# Mutating a nanobody against a bacterial DUF3253 domain-containing protein

Target: MKPAESTIRATIASLLKERGLGKTICPSEVARAIAGDTRRDWEPWMQQVRDTAAAMADEGSLQVTQRGHAVNAATAKGPIRLRLR

Starting nanobody, numbered sequentially along the chain: QVQLVESGGGLVQAGGSLRLSCAASGFTDPILGMYWYRQAPGKEREWVAAILVPIRKPRYADSVKGRFTISRDNAKNTVYLQMNSLKPEDTAVYYCNVFTETRNGRLIDYWGQGTQVTVSA

All structures and binding changes here are computer predictions rather than laboratory measurements.

## Alanine 50 to lysine

What happens when the nanobody's alanine 50, a CDR2 residue that just grazes target Glu18, becomes lysine?

The mutant is predicted to bind more weakly, so the starting design remains the incumbent. Lys50 forms a salt bridge with Glu18 and a hydrogen bond to target Ser14, but the nanobody's Arg59 loses its own bridge to Glu18. The lysine probably displaces an existing partner for that charge.

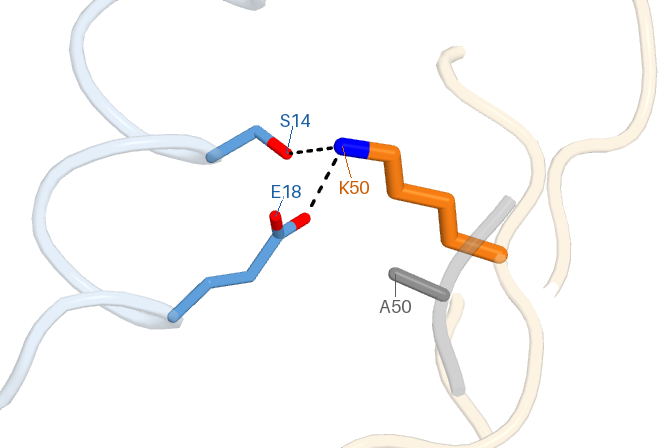
Alanine 50 to lysine near target Ser14 and Glu18, with the old side chain gray, the new one orange and target residues blue. Throughout, dashed lines are the polar contacts of just the one model drawn; only those that persist from model to model count as bonds in the text.

## Arginine 56 to glycine

Arg56 in CDR2 makes no lasting contact with the target. What does changing it to glycine do?

Predicted affinity holds about level, and the mutation is not kept. Gly56 makes no steady contact either, so this side chain appears to contribute little.

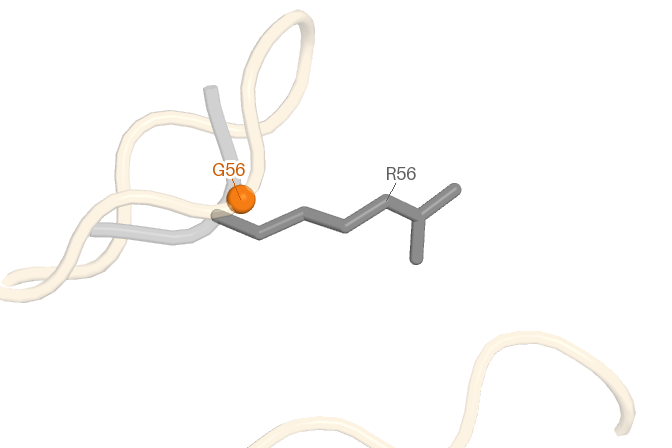
Arginine 56 to glycine, with no target residue near enough to draw.

## Arginine 59 to tyrosine

Also in CDR2, Arg59 lies against target Leu15 and Glu18, forming a salt bridge with the latter. How does tyrosine fare there?

It ranks far worse than the incumbent, and the nanobody can no longer be placed reliably on the target. Tyrosine has no positive charge to offer Glu18, which suggests that this pairing helps anchor the complex.

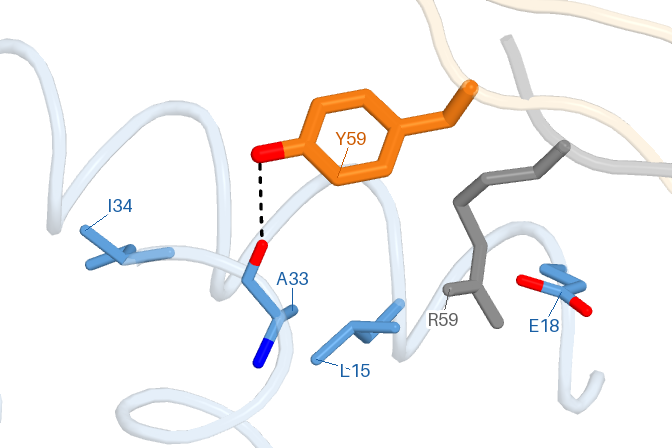
Arginine 59 to tyrosine, with target Leu15, Glu18, Ala33 and Ile34.

## Leucine 32 to valine and asparagine 97 to aspartate

Leu32 in CDR1 rests on target Ala10, while Asn97 in CDR3 hydrogen-bonds to target Lys17. What if they become valine and aspartate together?

The mutant ranks about the same, and the incumbent stays. Val32 still reaches Ala10, and Asp97 turns the hydrogen bond into a salt bridge. Both mutations may be neutral, or their effects may cancel.

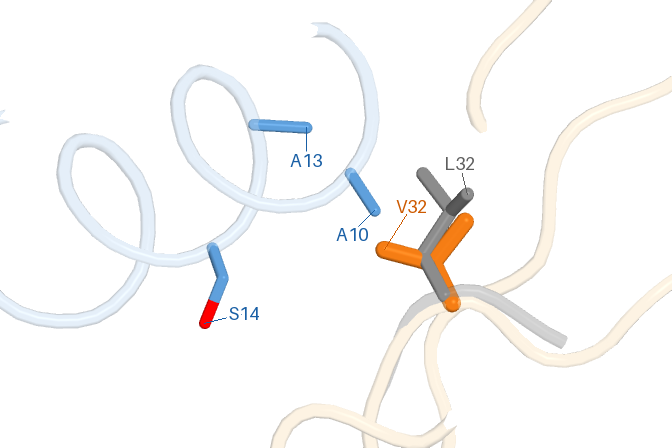
Leucine 32 to valine, with target Ala10, Ala13 and Ser14.

## Leucine 32 to phenylalanine and aspartate 109 to arginine

What comes of replacing Leu32, next to target Ala10, with phenylalanine, while changing CDR3's Asp109, a salt-bridge partner of target Lys17, to arginine?

Predicted affinity falls sharply, and neither mutation is kept. No dependable binding arrangement emerges. The charge reversal is the likelier cause, since it sets a positive side chain against a lysine, although this mutant cannot separate the two changes.

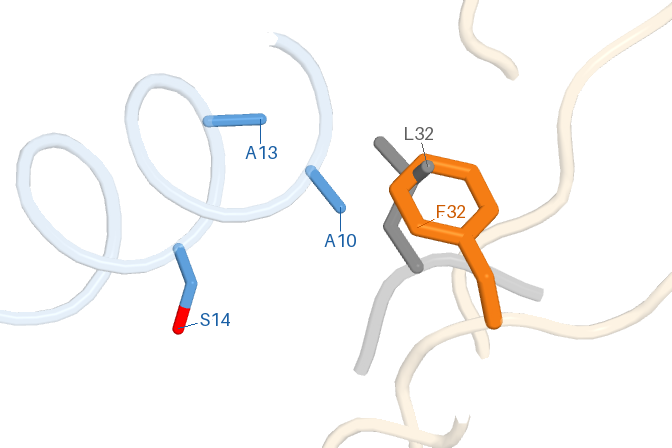
Leucine 32 to phenylalanine, with target Ala10, Ala13 and Ser14.

## Aspartate 109 to proline

And if the nanobody's Asp109, paired with target Lys17, is changed on its own to proline?

This is predicted to destabilize the complex severely, so the incumbent stands. The nanobody's position is again uncertain. Proline may distort the loop, but it also removes the negative charge, as arginine does, which points to the Lys17 salt bridge as important.

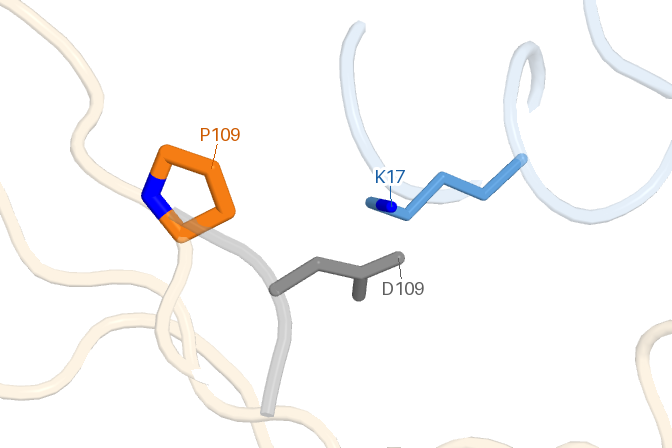
Aspartate 109 to proline, with target Lys17.

## Leucine 32 to phenylalanine and proline 58 to leucine

The nanobody's Leu32 touches target Ala10, and Pro58 in CDR2 has no steady target contact. How do phenylalanine at 32 and leucine at 58 do together?

The mutant is predicted to bind more tightly and becomes the incumbent. Phe32 spreads across target Arg9, Ala10 and Ala13, while Leu58 makes no lasting contact. The nanobody's Tyr37 also gains a hydrogen bond to target Lys17, though its Tyr35 loses packing against Ser14. The ring plausibly covers the helix better, as small alanines leave room for it, but Leu58 could contribute indirectly.

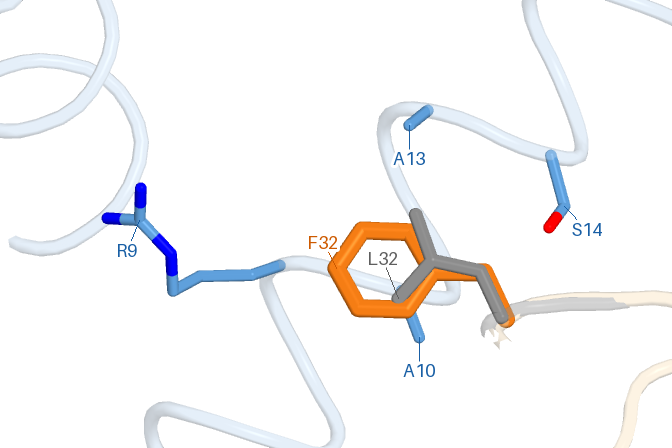
Leucine 32 to phenylalanine, with target Arg9, Ala10, Ala13 and Ser14.

## Leucine 52 to threonine and phenylalanine 99 to valine

Leu52 in CDR2 brushes target Ser14, Leu15 and Glu18, and Phe99 in CDR3 lies across Ala13, Ser14 and Lys17. What follows when they become threonine and valine, respectively?

The pair ranks far below the incumbent and is dropped. The prediction settles on no trustworthy complex. Losing the broad ring at 99 probably removes important packing, though the threonine may share the blame.

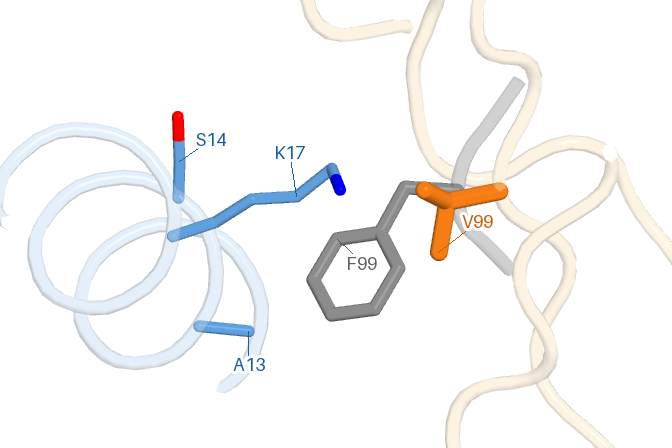
Phenylalanine 99 to valine, with target Ala13, Ser14 and Lys17.

## Tyrosine 35 to aspartate

CDR1's Tyr35 hydrogen-bonds to target Ser14 and leans against Lys17. What is the effect of aspartate here?

Predicted affinity falls, leaving the incumbent in place. Asp35 holds no steady target contact, and the nanobody's Tyr37 loses its packing against Lys17. Although its charge suits a lysine, aspartate seems too short to span the gap that tyrosine fills.

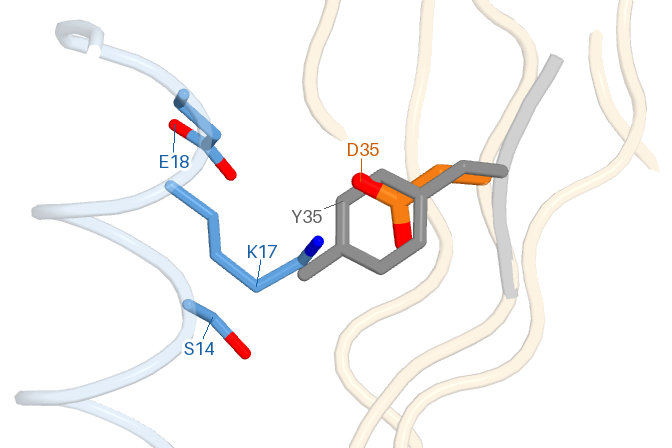
Tyrosine 35 to aspartate, with target Ser14, Lys17 and Glu18.

## Glutamate 101 to glutamine

Glu101 in CDR3 forms a salt bridge with target Arg9 but also sits near the like-charged target Glu59. Where does a change to glutamine lead?

The mutant is predicted to bind more weakly and is set aside. Gln101 only skims Arg9, and the hydrogen bond from the nanobody's Tyr37 to target Lys17 disappears. The attraction to Arg9 apparently outweighs any repulsion from Glu59.

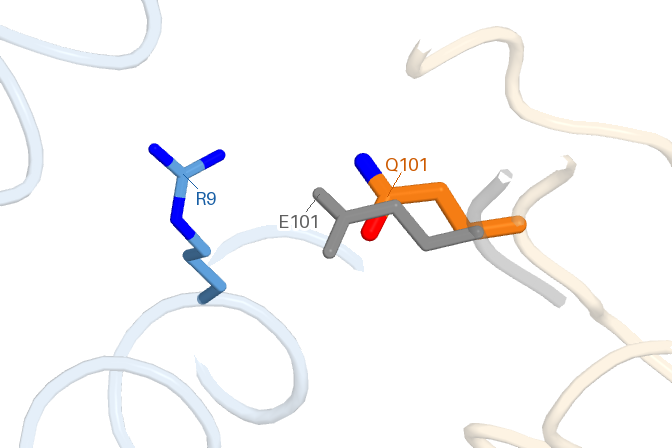
Glutamate 101 to glutamine, with target Arg9.

## Glycine 105 to tyrosine

Gly105 in CDR3 makes only glancing contact with target Arg9, Glu59 and Ser61. What does a tyrosine do in its place?

It is predicted to stabilize the complex, and this mutant takes over as the incumbent. Tyr105 settles against target Met1, Arg9 and Glu59, while the nanobody's Leu107 lets go of Ser61. A large, uncharged ring probably buries surface that glycine leaves open, without repelling either charged neighbor.

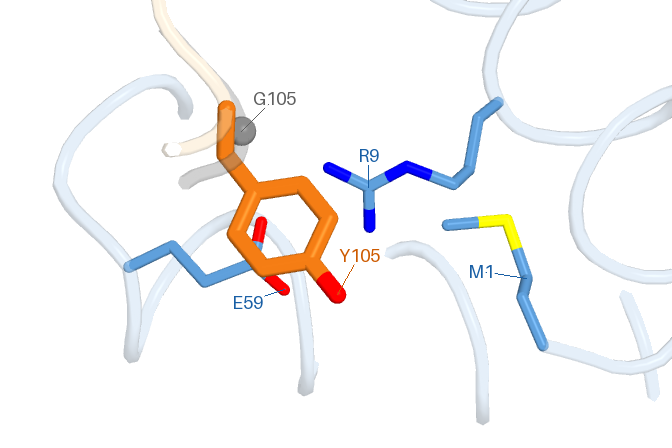
Glycine 105 to tyrosine, with target Met1, Arg9 and Glu59.

## Phenylalanine 32 to serine

The incumbent's Phe32 covers target Arg9, Ala10 and Ala13. How does the complex respond to serine there?

Predicted affinity drops steeply, so phenylalanine stays. Ser32 retains only the Ala10 contact, and extra packing by the nanobody's Tyr35 and Glu101 does not compensate. With Leu58 still present, this mutant shows that position 32 matters in its own right, probably through nonpolar coverage that a small polar residue cannot supply.

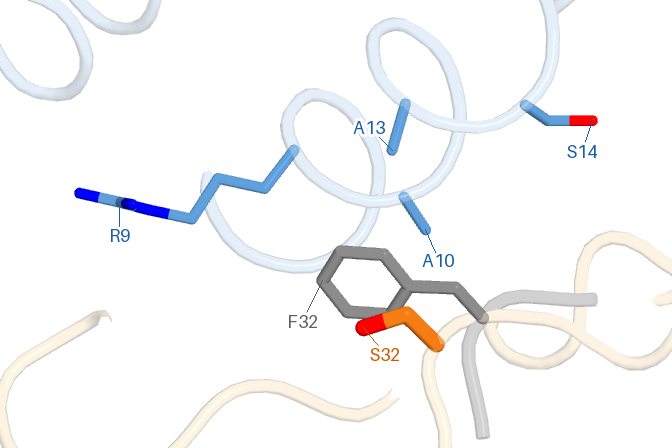
Phenylalanine 32 to serine, with target Arg9, Ala10, Ala13 and Ser14.

## Methionine 34 to isoleucine

The nanobody's Met34, in CDR1, has no persistent contact with the target. What happens if it becomes isoleucine?

The mutant ranks better and is the new incumbent. Isoleucine makes no steady contact either, but neighboring Tyr35 trades its earlier hydrogen bond to target Ser14 for bonds to that residue's backbone and to Glu18. Direct contacts at 34 cannot explain the gain; altered packing within the nanobody may reposition the tyrosine.

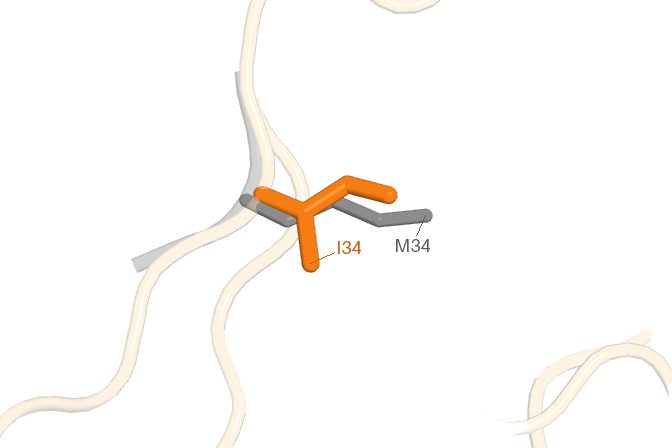
Methionine 34 to isoleucine, with no target residue near enough to draw.

## Tyrosine 105 to aspartate

How does aspartate compare with the incumbent's Tyr105, which rests against target Met1, Arg9 and Glu59?

The mutant is predicted to bind much more weakly, and tyrosine is retained. Asp105 forms a salt bridge with Arg9, but loses Met1 and presses its negative charge close to Glu59. The nanobody's Tyr35 also loses its hydrogen bond to target Glu18. Lost surface and charge repulsion probably cost more than the bridge returns.

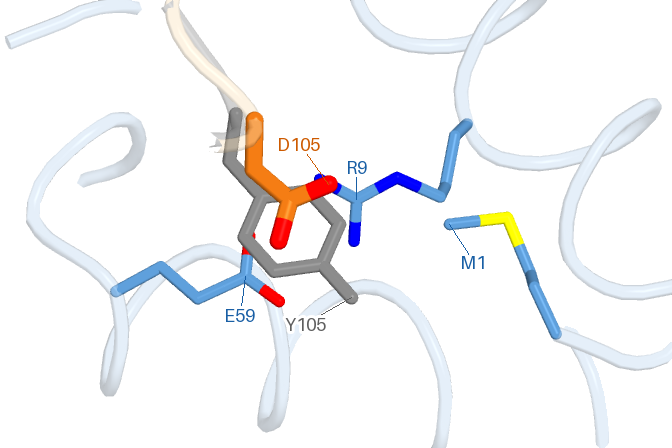
Tyrosine 105 to aspartate, with target Met1, Arg9 and Glu59.

## Phenylalanine 99 to isoleucine

What if the nanobody's Phe99, spanning target Ala13, Ser14 and Lys17, is changed alone to isoleucine?

The mutant ranks far worse and is discarded. As with the valine-containing mutant, no reliable placement is found. Being hydrophobic seems insufficient here: a flat ring probably fits along the helix and the lysine's carbon chain in a way that branched side chains cannot.

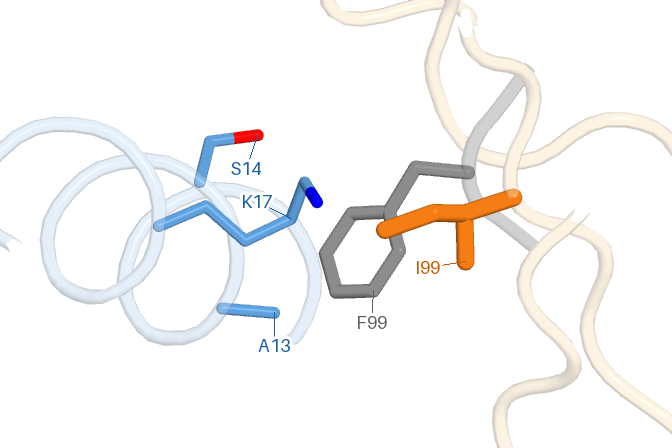
Phenylalanine 99 to isoleucine, with target Ala13, Ser14 and Lys17.

## Alanine 50 to tyrosine

The nanobody's Ala50 is in only faint contact with target Glu18. What does tyrosine bring to this position?

Predicted affinity is essentially unchanged, and the incumbent keeps its alanine. Tyr50 lies against Glu18 and hydrogen-bonds to it, while the nanobody's Tyr35 gives up those same interactions. There is evidently room for a larger residue, but tyrosine, like lysine, seems to take Glu18 from another partner.

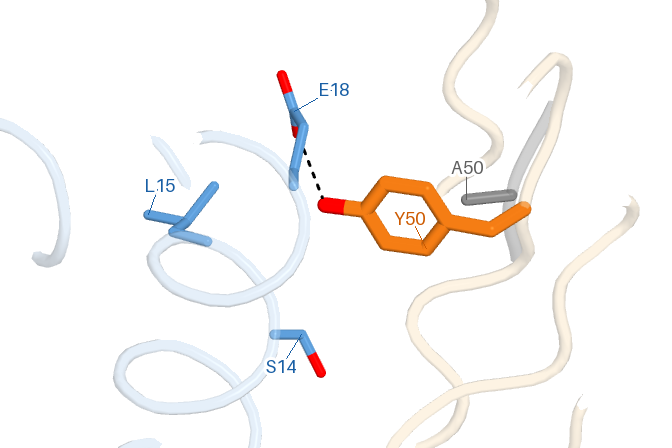
Alanine 50 to tyrosine, with target Ser14, Leu15 and Glu18.

## Glycine 33 to tyrosine

Gly33 in CDR1 lightly touches target Ser14. What results from placing a tyrosine there?

The mutation is predicted to destabilize the complex greatly and is not adopted. Tyr33 contacts target Ala10, Thr11 and Ser14 and hydrogen-bonds to Thr11. However, the nanobody's Phe32 loses Arg9 and Ala13, and its Tyr35 loses the bond to the Ser14 backbone. The added bulk likely pushes both neighbors out of position.

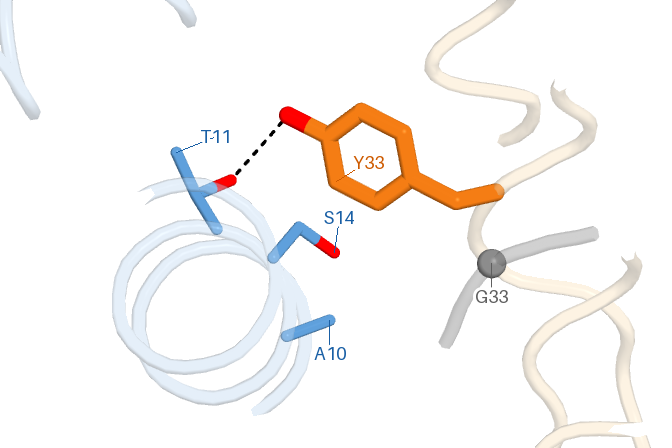
Glycine 33 to tyrosine, with target Ala10, Thr11 and Ser14.

## The final design and what the target wants

The best design carries four mutations: leucine 32 to phenylalanine, methionine 34 to isoleucine, proline 58 to leucine and glycine 105 to tyrosine. It ranks far better than the start, with a confidently predicted interface.

Final nanobody: QVQLVESGGGLVQAGGSLRLSCAASGFTDPIFGIYWYRQAPGKEREWVAAILVPIRKLRYADSVKGRFTISRDNAKNTVYLQMNSLKPEDTAVYYCNVFTETRNYRLIDYWGQGTQVTVSA

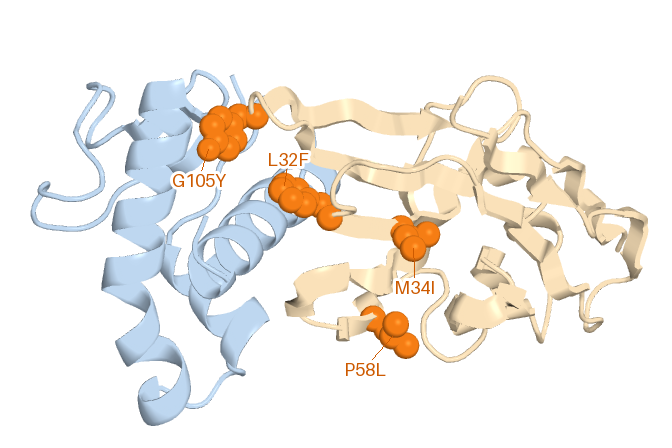
The final complex, with the target pale blue, the nanobody pale orange and the side chains that differ from the start as orange spheres.

The predictions favor aromatic side chains along the target helix from Arg9 to Glu18. The nanobody's Phe32 and Phe99 cover the small residues there, its Tyr35 reaches Ser14, Lys17 and Glu18, and its Tyr105 extends the interface to target Met1 and Glu59. Isoleucine at nanobody position 34 appears to help indirectly, while the contribution of Leu58 is unresolved.

They also favor an opposite charge for each of that helix's key charged residues: nanobody Glu101 for target Arg9, Asp109 for target Lys17 and Arg59 for target Glu18. The nanobody's Tyr37 and Asn97 add hydrogen bonds to Lys17.

The predictions argue against removing those charges, replacing the rings with smaller side chains, adding bulk at nanobody position 33 or putting an acid at 105, beside target Glu59. New contacts, such as those from nanobody position 50, bring no predicted gain when they displace existing ones.